Substitutions in a minibinder against a Coat F domain-containing protein

A phenylalanine, ringed by binder side chains, marked one end of a largely helical site on the target, a Coat F domain-containing protein from Bacillaceae. The 77-residue binder lay along this site with two helices joined by a loop. All structures and binding changes described here were computational predictions rather than observations.

Target sequence: MSDETKESLLIETVKTQHAILELLNSSLLETIKHQKSLPKDEQNQDLVHFSEQMRTVVARKPKLKNNYQKLNDQYGLSFND

Starting binder: SKEEIIEEIEEKIKKFMELLMKLIELLMKFMDSGKFDPELKKEIFKVFEKLVDTEEKIQDILAKFLEAIKEEEEEEQ

The predicted pose of the binder on its target:
Amino acid sequence: MSDETKESLLIETVKTQHAILELLNSSLLETIKHQKSLPKDEQNQDLVHFSEQMRTVVARKPKLKNNYQKLNDQYGLSFND
Amino acid sequence: SKEEIIEEIEEKIKKFMELLMKLIELLMKFMDSGKFDPELKKEIFKVFEKLVDTEEKIQDILAKFLEAIKEEEEEEQ
């Protein structure tokens, strides 16, 4: 297998790993939105709080978003469908 | 060297997969319990922080590796 093929597989793996984190992060947001669409007495506040706290873990990592954007913009690595 | 950088990325990719599997296991246990067990929540956040941090490091190393290759190609022209 050529060096270009190995580099391509590594890049695709990193794209997949980033997509997994984005899916998790967006699933947490959809959970929050769903709970907040319910009447207040039916909302699970513990689930909302947990979901919000998990999203702060991603938000505290600005290098993750910046490195992803740099890979997209400068090297033509489209991570978004 | 290129080989050392690639090996570091591969090792961290493996670590990411291990952390992801652990996170999934913990989340399933957490949801099955029906309670917001503070010790399980603490472990979930510990694992998730490591998972996100690992991916950030992988992307940082890859970005710097690709930038160095691009600069080398420009100097050859």

Substitutions always refer to the binder. Three-letter names denote target residues unless marked otherwise.

(1) Changing phenylalanine 48 to tyrosine, in the second helix, left predicted target engagement comparable to the starting design, which was retained. The ring still lay against Leu24, Met54 and Val57, though no longer Val58. This hydrophobic patch apparently tolerated a hydroxyl without rewarding it.

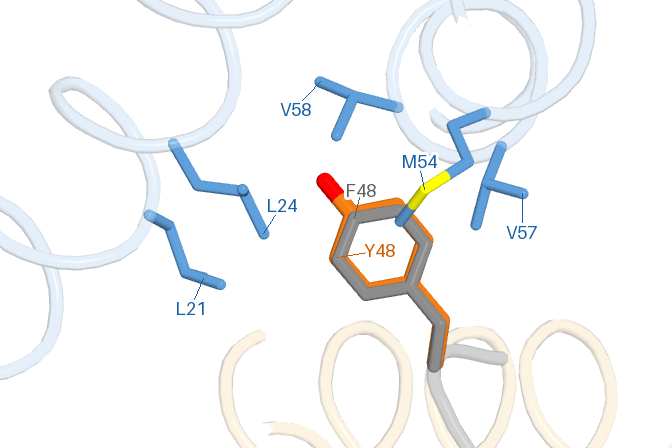
Phenylalanine 48 to tyrosine near Leu24, Met54, Val57 and Val58, with the old side chain gray, the new one orange and target residues blue. Throughout, dashed lines are the polar contacts of just the one model drawn; the text goes by what most predictions agree on, which may be fewer bonds.

(2) By the model's reckoning, changing phenylalanine 45 to valine gave as good a binder as the start, which again stayed. Valine kept Phe50 but fell short of Gln53, Met54 and Val57. Binder Ile44 picked up Met54, perhaps compensating.

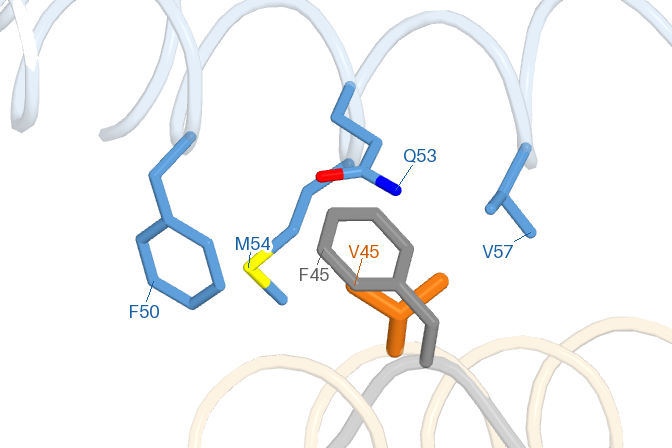
Phenylalanine 45 to valine, with Phe50, Gln53, Met54 and Val57.

(3) After changing aspartate 60 to serine, the binder was predicted to hold on about as tightly as the start, and the substitution was dropped. A salt bridge with Lys63 gave way to a hydrogen bond with Asn67, suggesting that the charge was dispensable.

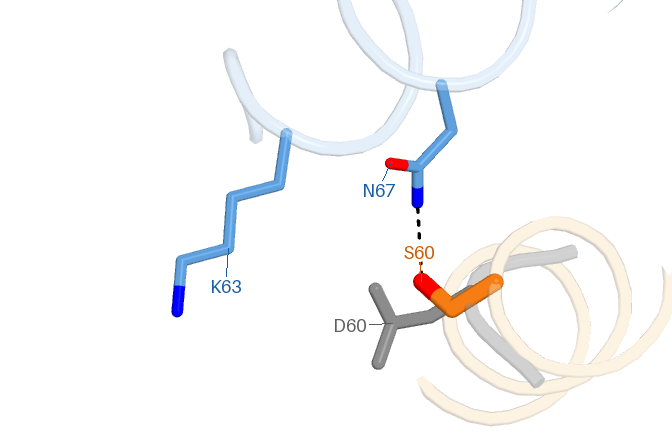
Aspartate 60 to serine, with Lys63 and Asn67.

(4) The predicted effect on affinity of glutamate 10 to aspartate, valine 52 to glutamine and leucine 66 to tryptophan was severely detrimental, and all were discarded. The original residues had paired with Lys6, rested on Val57 and Lys61, and contacted Tyr75, respectively. The candidate could not be placed reliably on the target, so the cause remained unresolved.

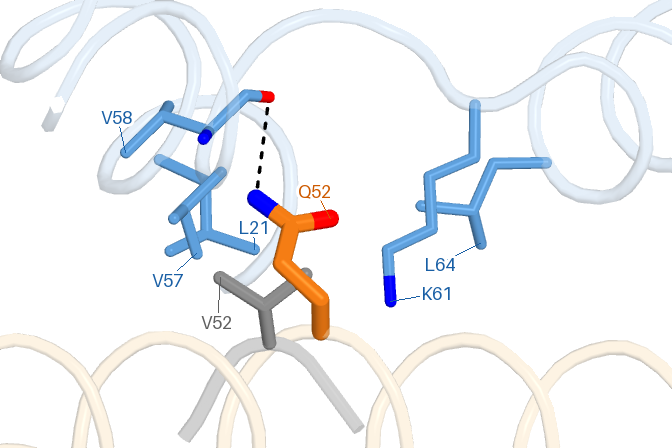
Valine 52 to glutamine, with Val57, Val58, Lys61 and Leu64.

(5) With glutamate 49 to aspartate, alanine 63 to leucine and glutamate 75 to alanine, computed engagement was comparable to the start, which remained the best design so far. Leucine reached Asn67, Lys70, Leu71 and Tyr75, a surface alanine had only grazed. The shorter aspartate kept its salt bridge to Lys61 but lost Arg60, possibly offsetting that gain. Position 75 made no lasting contact.

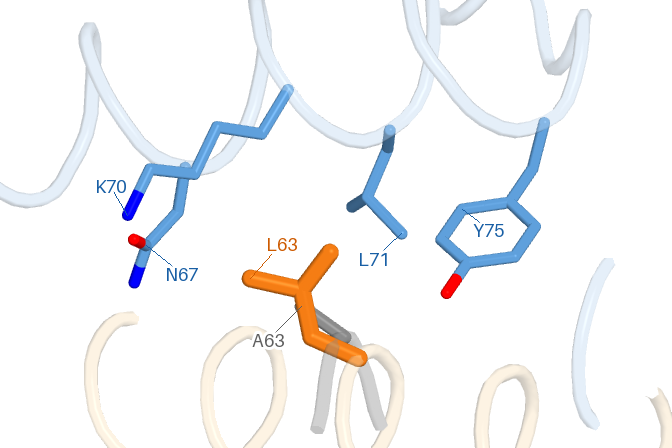
Alanine 63 to leucine, with Asn67, Lys70, Leu71 and Tyr75.

(6) The model rated phenylalanine 30 to leucine, in the first helix, a stronger binder, and this candidate became the best design so far. Both side chains met Phe50. Binder Ile44 gained Met54, while other residues lost contact with Gln53 or Val57. Leucine may have fitted more easily beside the target's ring, but the contacts did not clearly explain the gain.

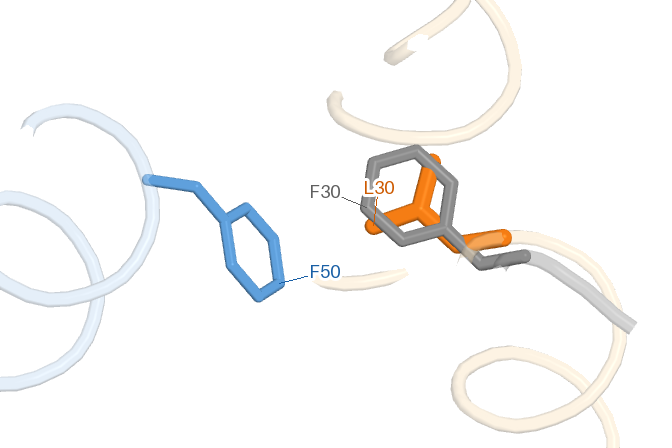
Phenylalanine 30 to leucine, with Phe50.

(7) After lysine 41 to valine, glutamate 56 to isoleucine and alanine 63 to leucine, the binder was predicted to hold on far more tightly, and all three joined leucine 30 in the best design so far. Valine kept the Phe50 contact without a charge. Isoleucine traded glutamate's hydrogen bonds for packing against Lys61, Lys63 and Leu64, while leucine extended from Leu71 to Asn67, Lys70 and Tyr75. Lysine's long hydrocarbon stem can support nonpolar partners, so better hydrophobic burial was a plausible cause, although no single substitution could be credited.

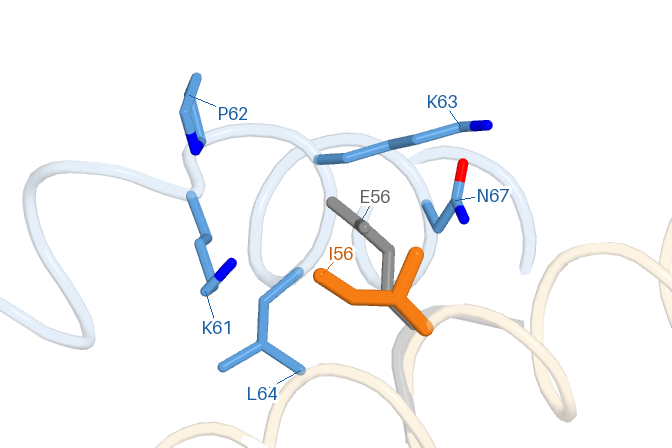
Glutamate 56 to isoleucine, with Lys61, Lys63, Leu64 and Asn67.

(8) No effect on affinity was expected from phenylalanine 36 to tyrosine, and it was not kept. Either ring, projecting from the loop, lay against Asp46, Leu47 and Phe50. The hydroxyl found no new partner.

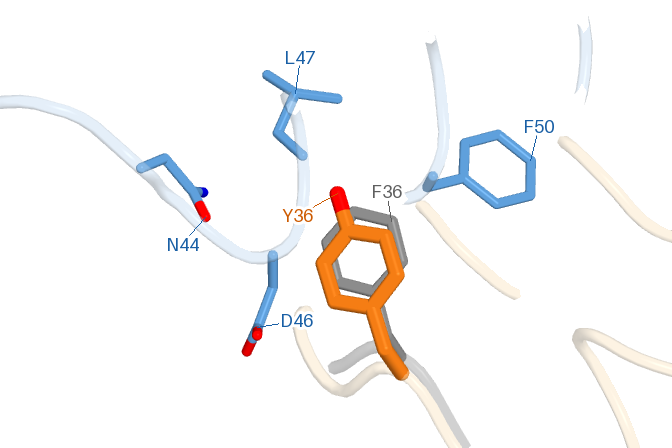
Phenylalanine 36 to tyrosine, with Asp46, Leu47 and Phe50.

(9) Leucine 27 to valine, valine 52 to aspartate and leucine 66 to phenylalanine sharply reduced predicted engagement and were discarded. The original residues had contacted Phe50, Lys61, and Ile11 with Tyr75, respectively. No dependable binding arrangement emerged. As in candidate 4, position 52 had become polar, hinting that it needed a nonpolar side chain.

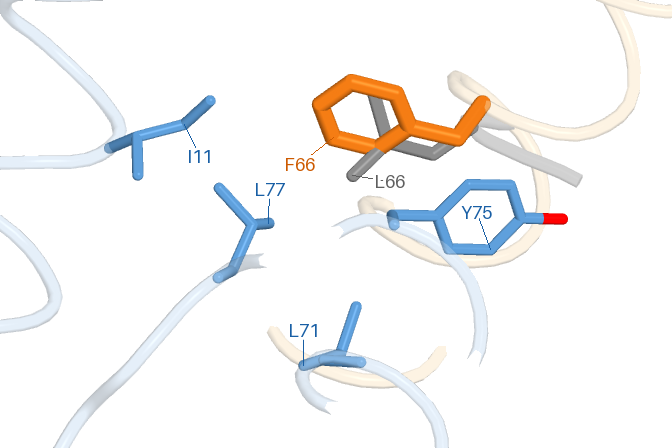
Leucine 66 to phenylalanine, with Ile11, Leu71 and Tyr75.

(10) By the model's reckoning, lysine 42 to glutamine, glutamate 49 to aspartate and glutamate 67 to lysine only matched the best design so far, which stayed. Position 42 remained outside the interface, and lysine 67 merely brushed Tyr75. Aspartate kept the Lys61 salt bridge but lost Arg60 and Val57, evidently at little net cost.

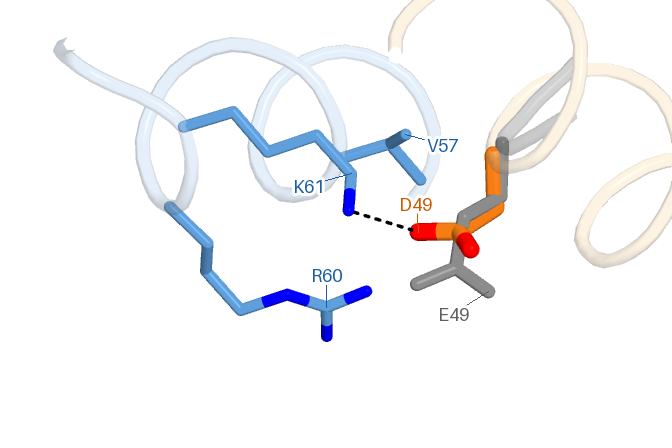
Glutamate 49 to aspartate, with Val57, Arg60 and Lys61.

(11) After isoleucine 13 to phenylalanine, leucine 20 to isoleucine and glutamate 55 to aspartate, the modelled binder held on more loosely, and the set was dropped. In the first helix, phenylalanine added Thr16 to Thr13, and position 20 still met Ile20. Aspartate kept glutamate's partners and added a hydrogen bond to Tyr68. However, binder Phe16 lost Leu21 and binder Glu49 lost Val57 and Arg60, so these shifts may have outweighed the additions.

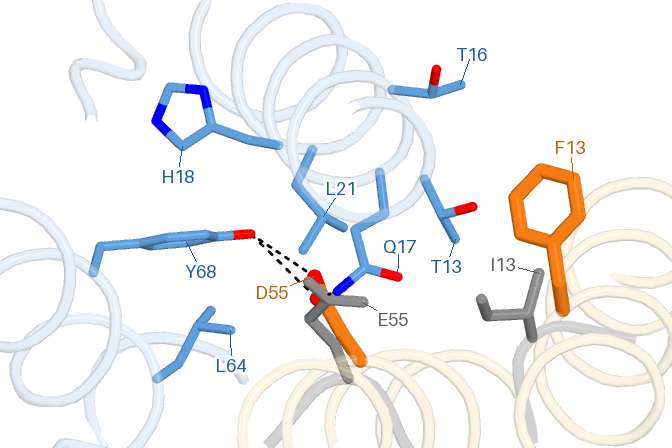
Glutamate 55 to aspartate and isoleucine 13 to phenylalanine, with Thr13, Thr16, Gln17, Leu21 and Tyr68.

(12) The computed effect on affinity of leucine 51 to phenylalanine, aspartate 53 to proline and glutamine 59 to arginine was strongly detrimental, and none was kept. The old residues had engaged Leu21, Lys61, and Leu64, Asn67 and Leu71, respectively, but the new complex was too uncertain to interpret. Proline disrupts helical hydrogen bonding and was a likely culprit, though the two bulkier residues may also have crowded the interface.

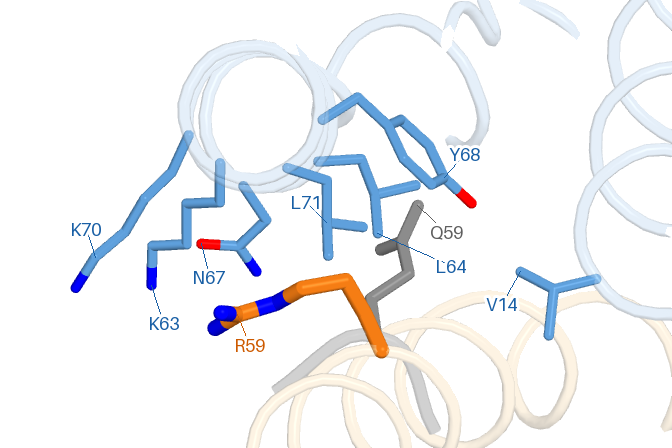
Glutamine 59 to arginine, with Leu64, Asn67, Tyr68 and Leu71.

(13) Leucine 66 to phenylalanine alone left predicted engagement comparable to the best design so far and was not adopted. The ring kept Ile11 and Tyr75 and added Leu71, while binder Leu62 lost Ile11. This tolerance pointed to position 27 or 52 as the problem in candidate 9.

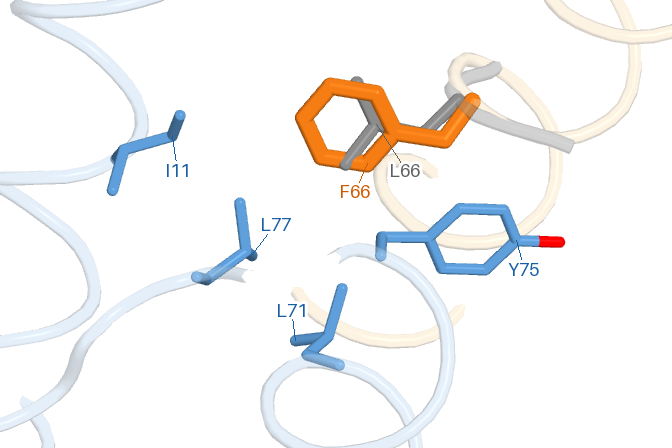
Leucine 66 to phenylalanine, with Ile11, Leu71, Tyr75 and Leu77.

(14) The model judged phenylalanine 45 to methionine, glutamate 55 to leucine and glutamine 59 to leucine level with the best design so far, which stayed. Methionine preserved the contacts with Phe50, Gln53 and Met54. The leucines gave up hydrogen bonds to Gln17 and the Leu64 backbone but reached His18 and Phe79. Nonpolar contact apparently replaced polar bonding without net gain.

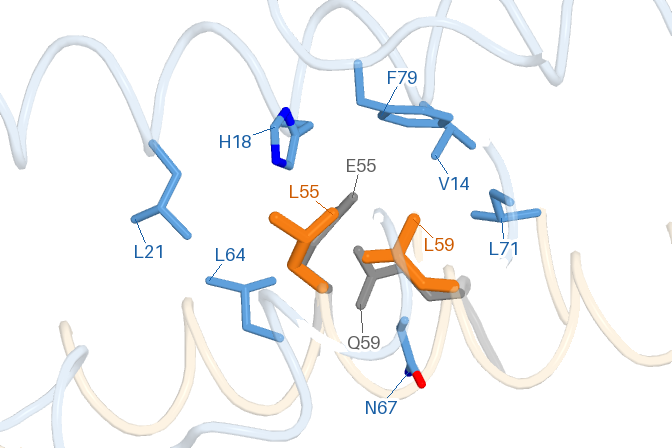
Glutamine 59 to leucine and glutamate 55 to leucine, with His18, Leu21, Leu64, Asn67, Leu71 and Phe79.

(15) After glutamine 77 to asparagine, the binder was expected to hold on about as tightly, and the substitution was dropped. Neither residue, at the end of the chain, made persistent contact with the target.

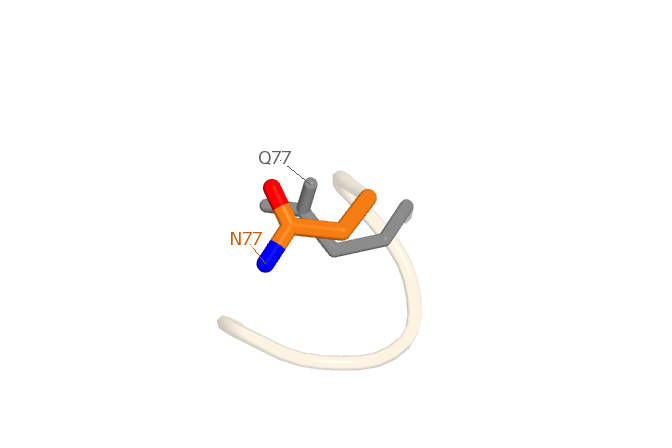
Glutamine 77 to asparagine, with no target residue near enough to draw.

(16) No effect on affinity was predicted for glutamate 67 to lysine, which was not retained. A hydrogen bond to Tyr75 involving the backbone survived, probably explaining why reversing the side-chain charge mattered little.

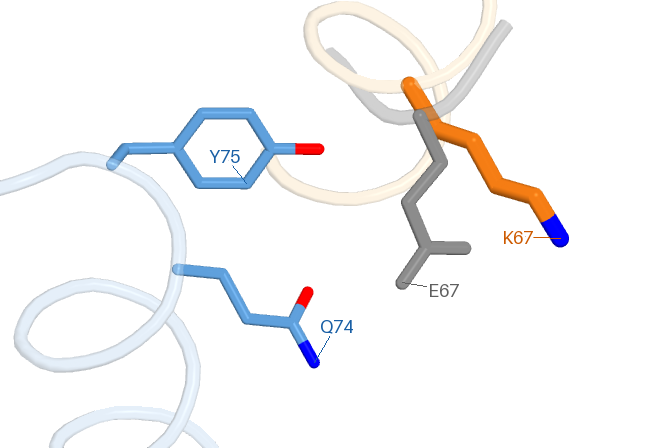
Glutamate 67 to lysine, with Gln74 and Tyr75.

(17) Isoleucine 9 to leucine, phenylalanine 48 to isoleucine and aspartate 60 to asparagine greatly reduced modelled engagement and were discarded. Position 9 still contacted Leu10. Isoleucine 48 no longer reached Leu24, and asparagine kept the Asn67 hydrogen bond but lost the Lys63 salt bridge. Since candidate 3 had tolerated losing that bridge, removal of the aromatic ring was the likeliest cause, though it was not tested alone.

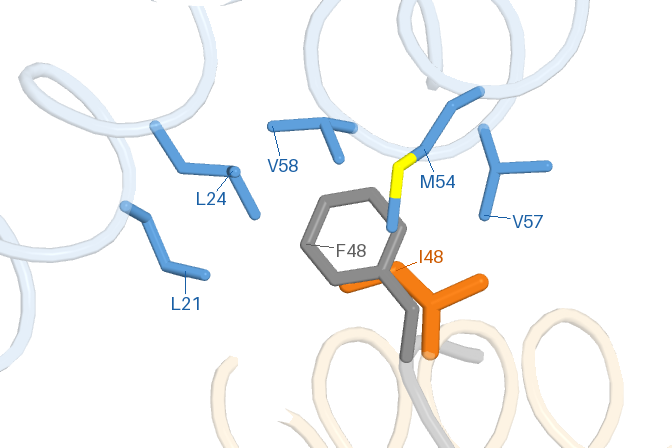
Phenylalanine 48 to isoleucine, with Leu24, Met54, Val57 and Val58.

(18) By the model's reckoning, glutamate 67 to aspartate bound as well as the best design so far, which stayed. Aspartate still formed a hydrogen bond with Tyr75, and binder Leu63 lost Asn67 at no evident cost.

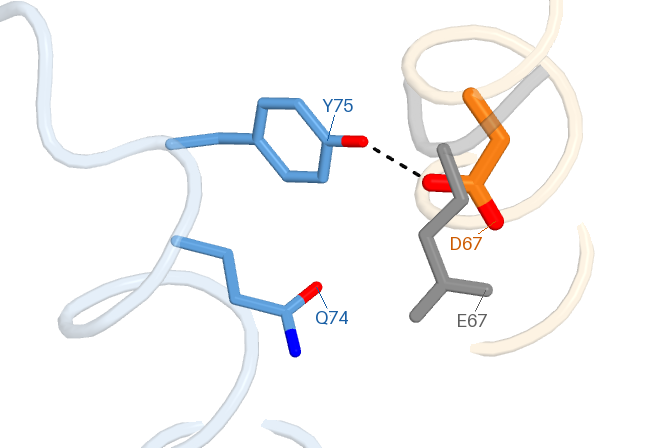
Glutamate 67 to aspartate, with Gln74 and Tyr75.

Candidate 7 was the best design overall, predicted to bind far better than the start. It carried phenylalanine 30 to leucine, lysine 41 to valine, glutamate 56 to isoleucine and alanine 63 to leucine.

Final binder: SKEEIIEEIEEKIKKFMELLMKLIELLMKLMDSGKFDPELVKEIFKVFEKLVDTEIKIQDILLKFLEAIKEEEEEEQ

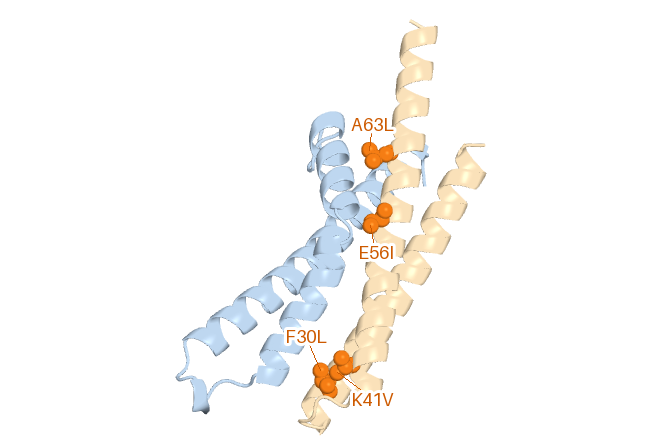
The final complex, with the target pale blue, the binder pale orange and side chains that differ from the start as orange spheres.

The predictions favored a long, mostly hydrophobic binding face. Around the target's Phe50, they favored leucine at binder position 30, with nonpolar neighbors at 27, 41, 44 and 45 and an aromatic ring at 36. In the middle, they favored an aromatic residue at 48, spanning Leu24, Met54 and Val57, and valine at 52. Further along, isoleucine 56 and leucine 63, gained together with valine 41, covered the target's lysine-rich surface beside Leu64 and Leu71, while leucines 62 and 66 met Ile11.

The salt bridges from binder position 49 to Arg60 and from 60 to Lys63 seemed expendable, and position 67 accepted either charge. On the evidence of combined substitutions only, the predictions argued against a polar residue at 52, loss of the ring at 48 and proline within the second helix.